Scientist: How does a binder grip a helix face that is mostly small or greasy side chains, yet is interrupted by acidic ones? That is the problem posed by this nuclear transport factor 2 family protein from Fodinicola feengrottensis.

The target sequence is MRGFEAFWSRPDATLVAPILTDDVVGHWAGTAEPVRGKVDYVGCIAALLEALPDVRLTVAESASSGDFSFVRWIMQATGRRGPFEISGIDRIHTVEGLVDENHVIVDTRPHSTTAPASPSPGRNNVELATPTHRWGAKLS

The starting minibinder is PKLIELVEELVKLEAKGEDVDEVIKKLEEFEIEDEDIEEIIEYLSKKYGVPKSILRIPQAYVDIDPNVLVKIVRVLAIYEKLKQQ

Co-folded model of the target and the binder:
């Protein structure tokens, strides 16, 4: 929890790989296929940070149940139509302290500041690139 | 010079951490459209083995212009480094 928030207050994709298993799977909102493997998983984070250099996530609530951690977050970033704010939940599973799976759920309904108007061909991967992870061993 | 050749020059400069401003000036002479961006993404994905879904992320957030190509190329460079681990 605190580490999730600390990471997302100053995101750096190079800090992600060490907390993942090699065979990690990310189930990102809005995508039909999960992202598999450490390289592709970190690549998606890196691409998000390149697209949205000012992105930040703060933790609204979190809870743990066994090896699962649930983090409800609020994302703030600046997109094509200006600043926006979206909330979502990461359901994070760990094995021996490393993230091996993350399911990301995004609440798009209340403030679709991403312009419901047009999915472009390179349509955002807002759903794909929703932040994730990991919480290093210490989710409170 | 063709658009693809300028993109490859961007790839080389970014890999070395060198200034890309001169290539950007040349790219500004092109009328770059969504179809051109998709063609470049397909080319880079095939040549460098980077998933298209990763290379498409910058396009979703940034207006079409030479800077989107720089962001795509930077994503490619990051992915290439990750593959070396």
């Amino acid at each position: 929890m605190r580490g999730f928030e600390a990471f997302w207050s100053r995101p750096d994709a190079t800090l992600v790989a060490p907390i993942l298993t090699d065979d990690v799977v990310g189930h990102w909102a809005g995508t039909a296929e999960p992202v598999r493997g450490k390289v592709d998983y970190v690549g998606c984070i890196a691409a998000l940070l390149e697209a949205l250099p000012d992105v930040r996530l703060t933790v609204a609530e979190s809870a743990s149940s066994g090896d699962f951690s649930f983090v409800r977050w609020i994302m703030q970033a600046t997109g094509r139509r200006g600043p926006f704010e979206i909330s979502g939940i990461d359901r994070i599973h760990t094995v021996e302290g490393l993230v091996d799976e993350n399911h990301v759920i995004v609440d798009t309904r209340p403030h679709s500041t991403t312009a419901p108007a047009s999915p472009s061909p390179g349509r955002n991967n807002v759903e794909l690139a929703t932040p994730t992870h990991r919480w290093g061993a210490k989710l409170s | 010079p063709k658009l693809i050749e300028l993109v490859e020059e961007l790839v080389k400069l970014e890999a070395k951490g060198e200034d890309v401003d001169e290539v950007i000036k040349k790219l500004e002479e092109f009328e770059i459209e969504d179809e051109d961006i998709e063609e470049i993404i397909e080319y880079l994905s095939k040549k460098y083995g980077v998933p298209k879904s990763i290379l498409r992320i910058p396009q979703a957030y940034v207006d079409i212009d030479p800077n989107v190509l720089v962001k795509i190329v930077r994503v490619l460079a990051i992915y290439e480094k990750l593959k070396q681990q």

Colleague: Every structure and outcome here is a computer prediction, with nothing measured in a lab. The binder's fourth and fifth helices, and the loop between them, cover the target from V39 to A51. Each trial is compared with the template, meaning the best design so far.

Scientist: The first trial is I57L. In the binder's fourth helix, I57 rests on the target's A47.

Colleague: That is predicted to impair binding severely, and no reliable pose emerges. Leucine only moves a branch, so side-chain shape may matter here.

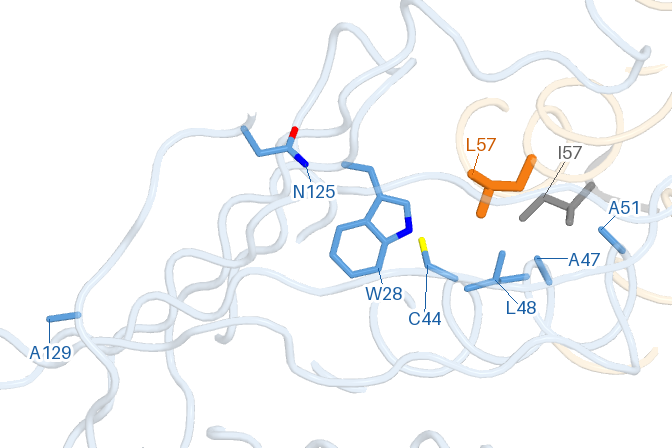
I57L near the target's C44, A47 and L48, with the old side chain gray, the new one orange and target residues blue. Throughout, dashed lines are the polar contacts of just the one model drawn; the text follows the consensus of the predictions, so the two can differ.

Scientist: What about L82R? L82, in the fifth helix, lies against the target's V42.

Colleague: It too is predicted to impair binding greatly, leaving the binder's placement uncertain. A charged group probably makes a poor partner for valine.

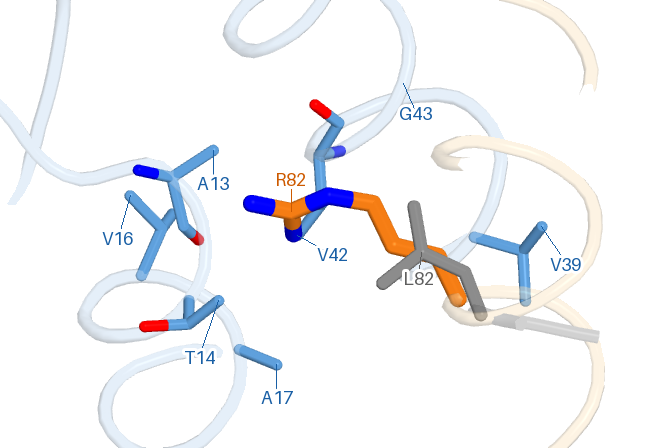
L82R laid onto the template's pose, near the target's A17, V39 and V42.

Scientist: And A60R? A60, in the fourth helix, only grazes the target's R80.

Colleague: This change is predicted to improve binding, and it enters the template. Arginine brushes the target's R80, N125, E127, T130 and P131. Attraction to E127 might help, but such light contacts explain little.

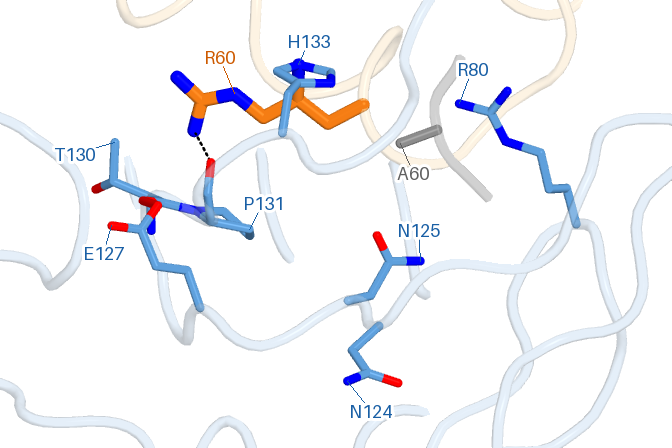
A60R near the target's R80, N125, E127 and P131.

Scientist: Next come Q59M, Y61M and V62T. Q59 makes a backbone hydrogen bond to the target's R80. In the loop, Y61 sits on the target's L48, A51 and L52 and hydrogen-bonds to E127's backbone, while V62 skims A51 and R80.

Colleague: Together they are predicted to impair binding badly, with no dependable pose. Losing the aromatic ring is one suspect, but the trial cannot separate the changes.

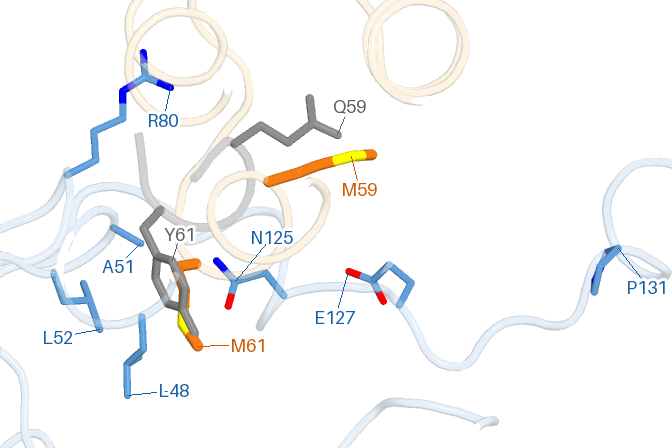
Y61M and Q59M near the target's L48, A51, L52 and R80.

Scientist: Suppose Q59H and V62M, at those same positions by the target's R80, come with K71L. In the fifth helix, K71 hydrogen-bonds to the backbone of the target's E50.

Colleague: The combination is predicted to impair binding sharply, and docking becomes uncertain. Leucine's side chain cannot donate a hydrogen bond, though either companion could also be responsible.

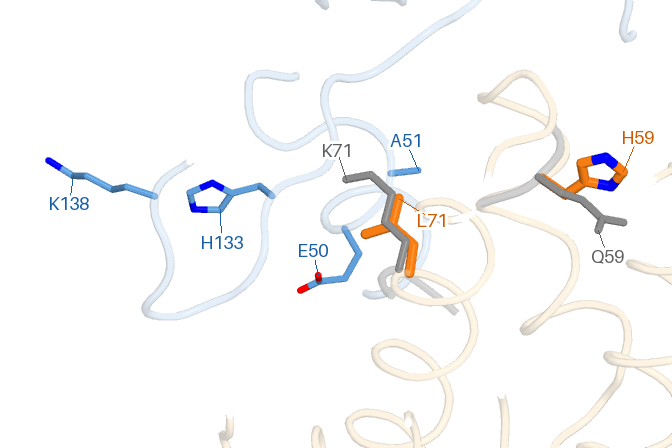
K71L and Q59H near the target's E50, A51 and H133.

Scientist: How about R60W, I64Y and L82M? R60 has its light contacts around the target's E127, the loop's I64 has no lasting partner, and L82 meets the target's V42.

Colleague: These are predicted to impair binding heavily. Two bulky rings may be hard to accommodate, but without a trustworthy pose the cause stays open.

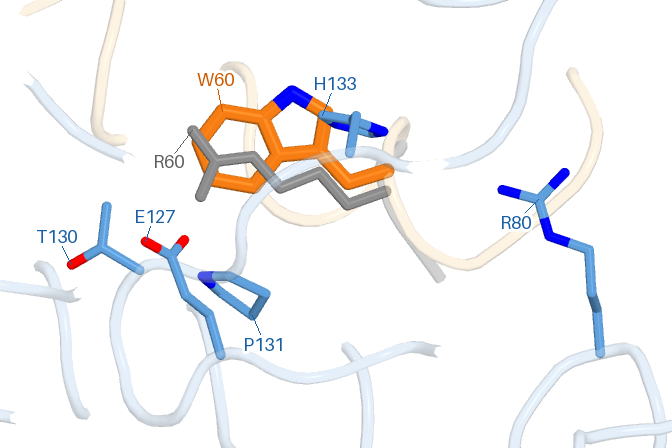
R60W laid onto the template's pose, near the target's R80, E127 and P131.

Scientist: What does K71E do alone, replacing the lysine bonded to the backbone of the target's E50?

Colleague: It is predicted to impair binding drastically, and no convincing complex forms. Glutamate probably both forfeits that bond and repels E50.

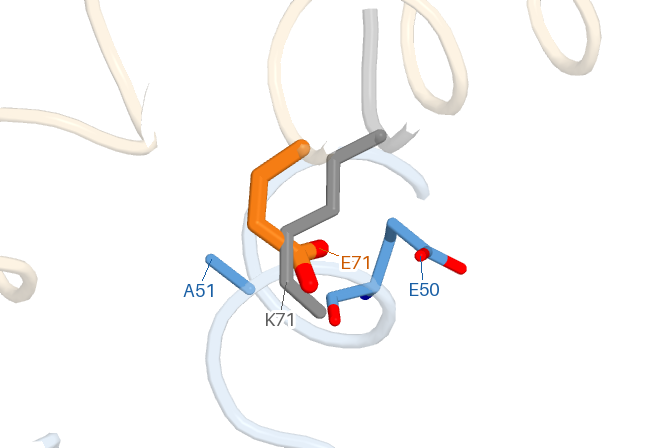
K71E near the target's E50 and A51.

Scientist: Consider the loop changes P51V, Y61F and D63S. P51 grazes the target's D40, Y61 covers L48, A51 and L52 while bonding to E127's backbone, and D63 grazes R80.

Colleague: The set is predicted to impair binding by a wide margin, with the pose unresolved. Replacing proline could loosen the turn into the fourth helix, but no change is isolated.

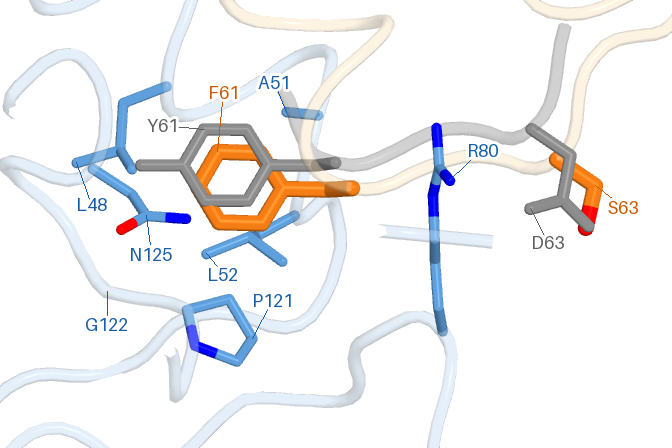
Y61F and D63S near the target's L48, A51, L52 and R80.

Scientist: And P51A, D63E and L82H? The old residues lie by the target's D40, R80 and V42, respectively.

Colleague: Again, the changes are predicted to impair binding severely and yield no reliable pose. Histidine may be too polar beside V42, or the lost proline may matter.

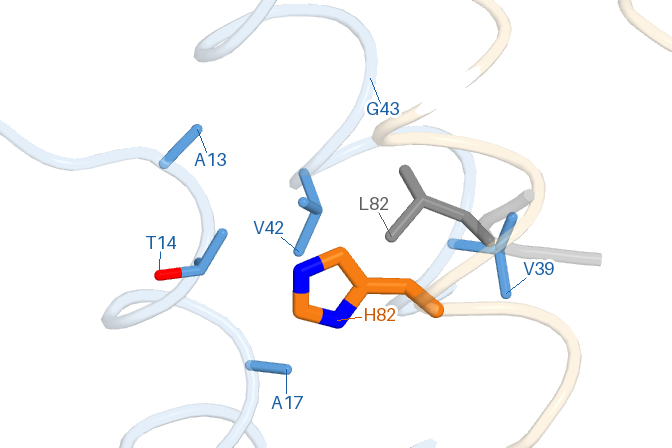
L82H near the target's A17, V39 and V42.

Scientist: What happens with R60L, given how faintly R60 touches the target around E127?

Colleague: The swap is predicted to impair binding. Leucine settles against the target's H133, and the binder's D63 now leans on R80. Those contacts apparently cannot replace arginine's reach or charge.

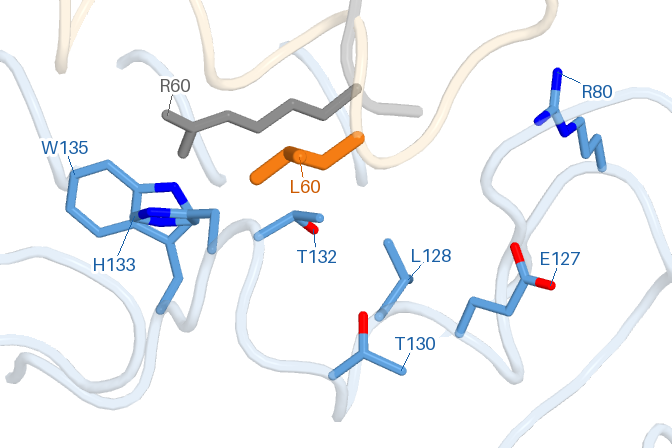
R60L near the target's R80, E127 and H133.

Scientist: Take I57V. In this template, I57 contacts the target's C44 and A47.

Colleague: Shortening it is predicted to impair binding. Valine keeps A47 but loses C44, although the binder's R60 picks up the target's T132. Isoleucine's extra carbon seems to fill useful space.

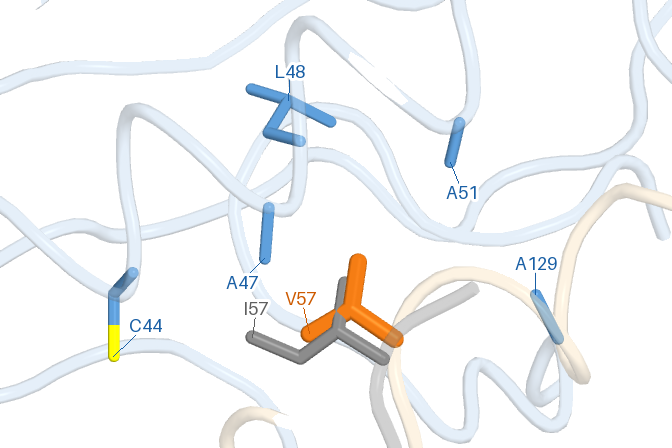
I57V near the target's C44, A47 and L48.

Scientist: Now S53Y, Y61F and D63P. S53, in the fourth helix, has no stable contact. Y61 lies on the target's L48, A51 and L52 and bonds to E127's backbone, and D63 brushes R80.

Colleague: This trio is predicted to improve binding, so all three join the template. Y53 hydrogen-bonds to the target's D40 and lies against C44. F61 contacts A51, L52 and P116 and makes a backbone-to-backbone hydrogen bond with R80, on which P63 now rests. Tyrosine plausibly suits a spot with both polar and nonpolar partners, and proline may stiffen the loop, but neither can take sole credit. Y61F also appeared in a rejected set, so its companions evidently matter.

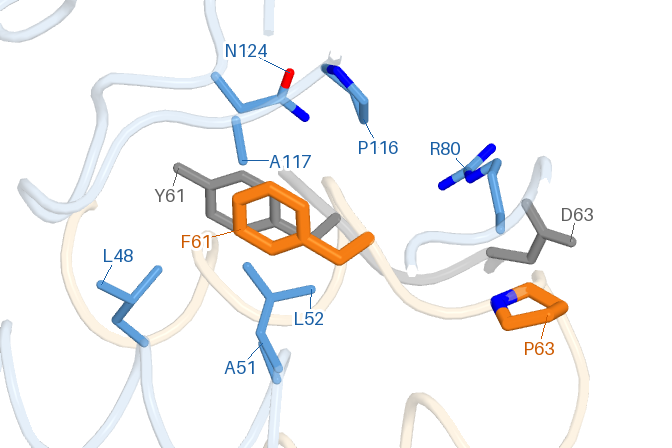
Y61F and D63P near the target's A51, L52, R80 and P116.

Scientist: What of I54Y? I54, in the fourth helix, nestles against the target's D40, G43 and C44.

Colleague: Tyrosine there is predicted to impair binding greatly, with no settled pose. Glycine lets the helices approach closely, probably leaving too little room for a ring.

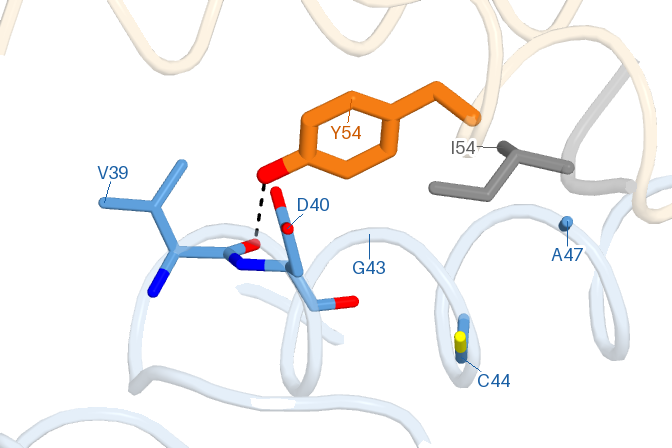
I54Y near the target's D40, G43 and C44.

Scientist: And L82Y, where leucine touches the target's V42?

Colleague: It is predicted to impair binding sharply. Yet tyrosine keeps V42, adds the target's A17 and V39, and hydrogen-bonds to T14's backbone. The contacts don't explain this result, and having more of them is no guarantee of a better design.

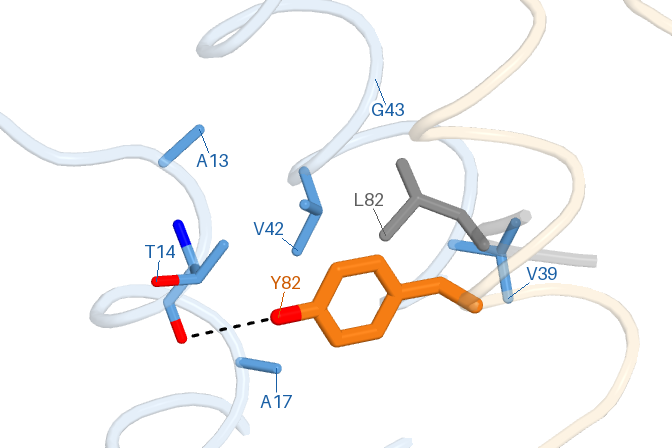
L82Y near the target's T14, A17, V39 and V42.

Scientist: How does I57L fare in the current template, where I57 meets the target's C44, A47 and P121?

Colleague: Here too it is predicted to impair binding badly. Leucine retains A47 and gains L48 but loses C44 and P121. Valine also lost C44, which suggests that isoleucine's length and branching are both needed.

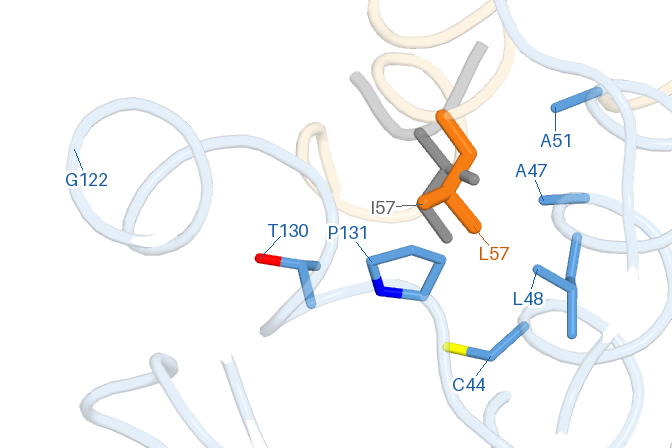
I57L near the target's C44, A47, L48 and A51.

Scientist: What about I78K? I78, in the fifth helix, rests on the target's A46.

Colleague: Lysine is predicted to improve binding and is carried forward. It trades A46 for a salt bridge with the target's E50, while the binder's P58 gains contact with A51. Pairing with that acid is probably worth more than covering a small alanine.

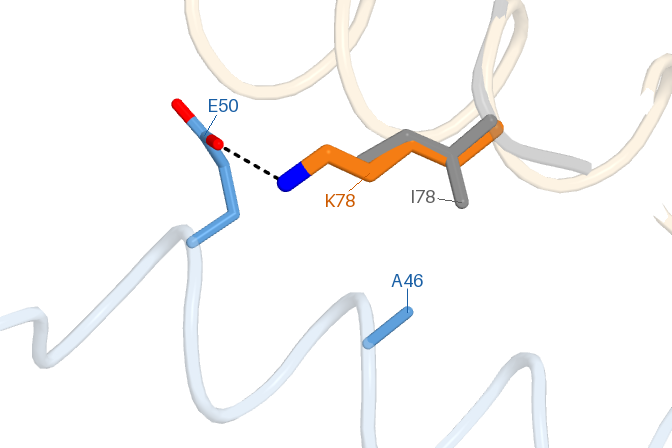
I78K near the target's A46 and E50.

Scientist: Consider F61M. F61 covers the target's L48, A51 and L52, and its backbone bonds to R80.

Colleague: That substitution is predicted to impair binding heavily. Methionine keeps those nonpolar partners and adds the target's L128, but the R80 bond disappears, the binder shifts, and its K71 loses a salt bridge with E50. A rigid ring may hold the arrangement in a way a flexible chain cannot.

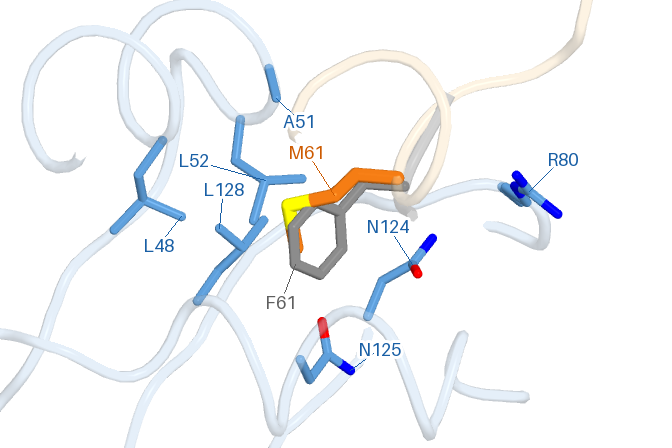
F61M near the target's L48, A51, L52 and R80.

Scientist: Which design is best overall?

Colleague: The one carrying S53Y, A60R, Y61F, D63P and I78K. It is predicted to bind far better than the start, with a confidently modelled interface.

Its sequence is PKLIELVEELVKLEAKGEDVDEVIKKLEEFEIEDEDIEEIIEYLSKKYGVPKYILRIPQRFVPIDPNVLVKIVRVLAKYEKLKQQ

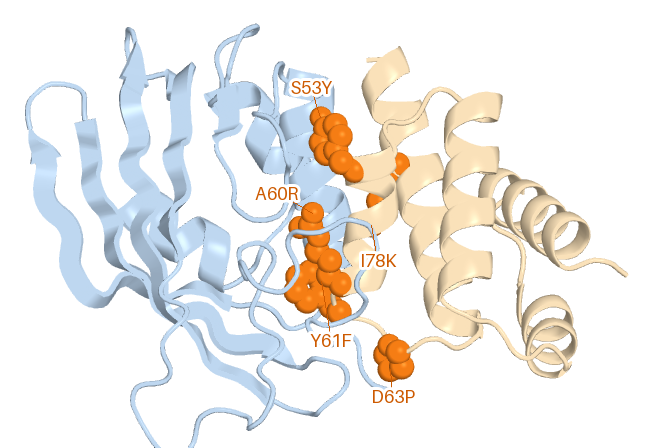
The final complex, with the target pale blue, the binder pale orange and side chains that differ from the start as orange spheres.

Scientist: So what does this target want from a binder?

Colleague: The predictions favor closely fitted nonpolar side chains along the target helix: the binder's I54 over G43 and C44, I57 over C44 and A47, and L82 on V42. They favor an aromatic ring at binder position 61, over L48, A51 and L52.

The target's acids take polar partners. The binder's K71, R74 and K78 form salt bridges with E50, while Y53 and Y79 hydrogen-bond to D40, though R74 and Y79 are never varied. Y53 and P63, which lies on the target's R80, are supported only as a set with F61. Arginine is preferred at binder position 60, despite making no firm contact in the final model.

On the binder, the predictions argue against an acid at 71, tyrosine at 54, arginine or tyrosine at 82, methionine at 61, and even the conservative leucine or valine at 57.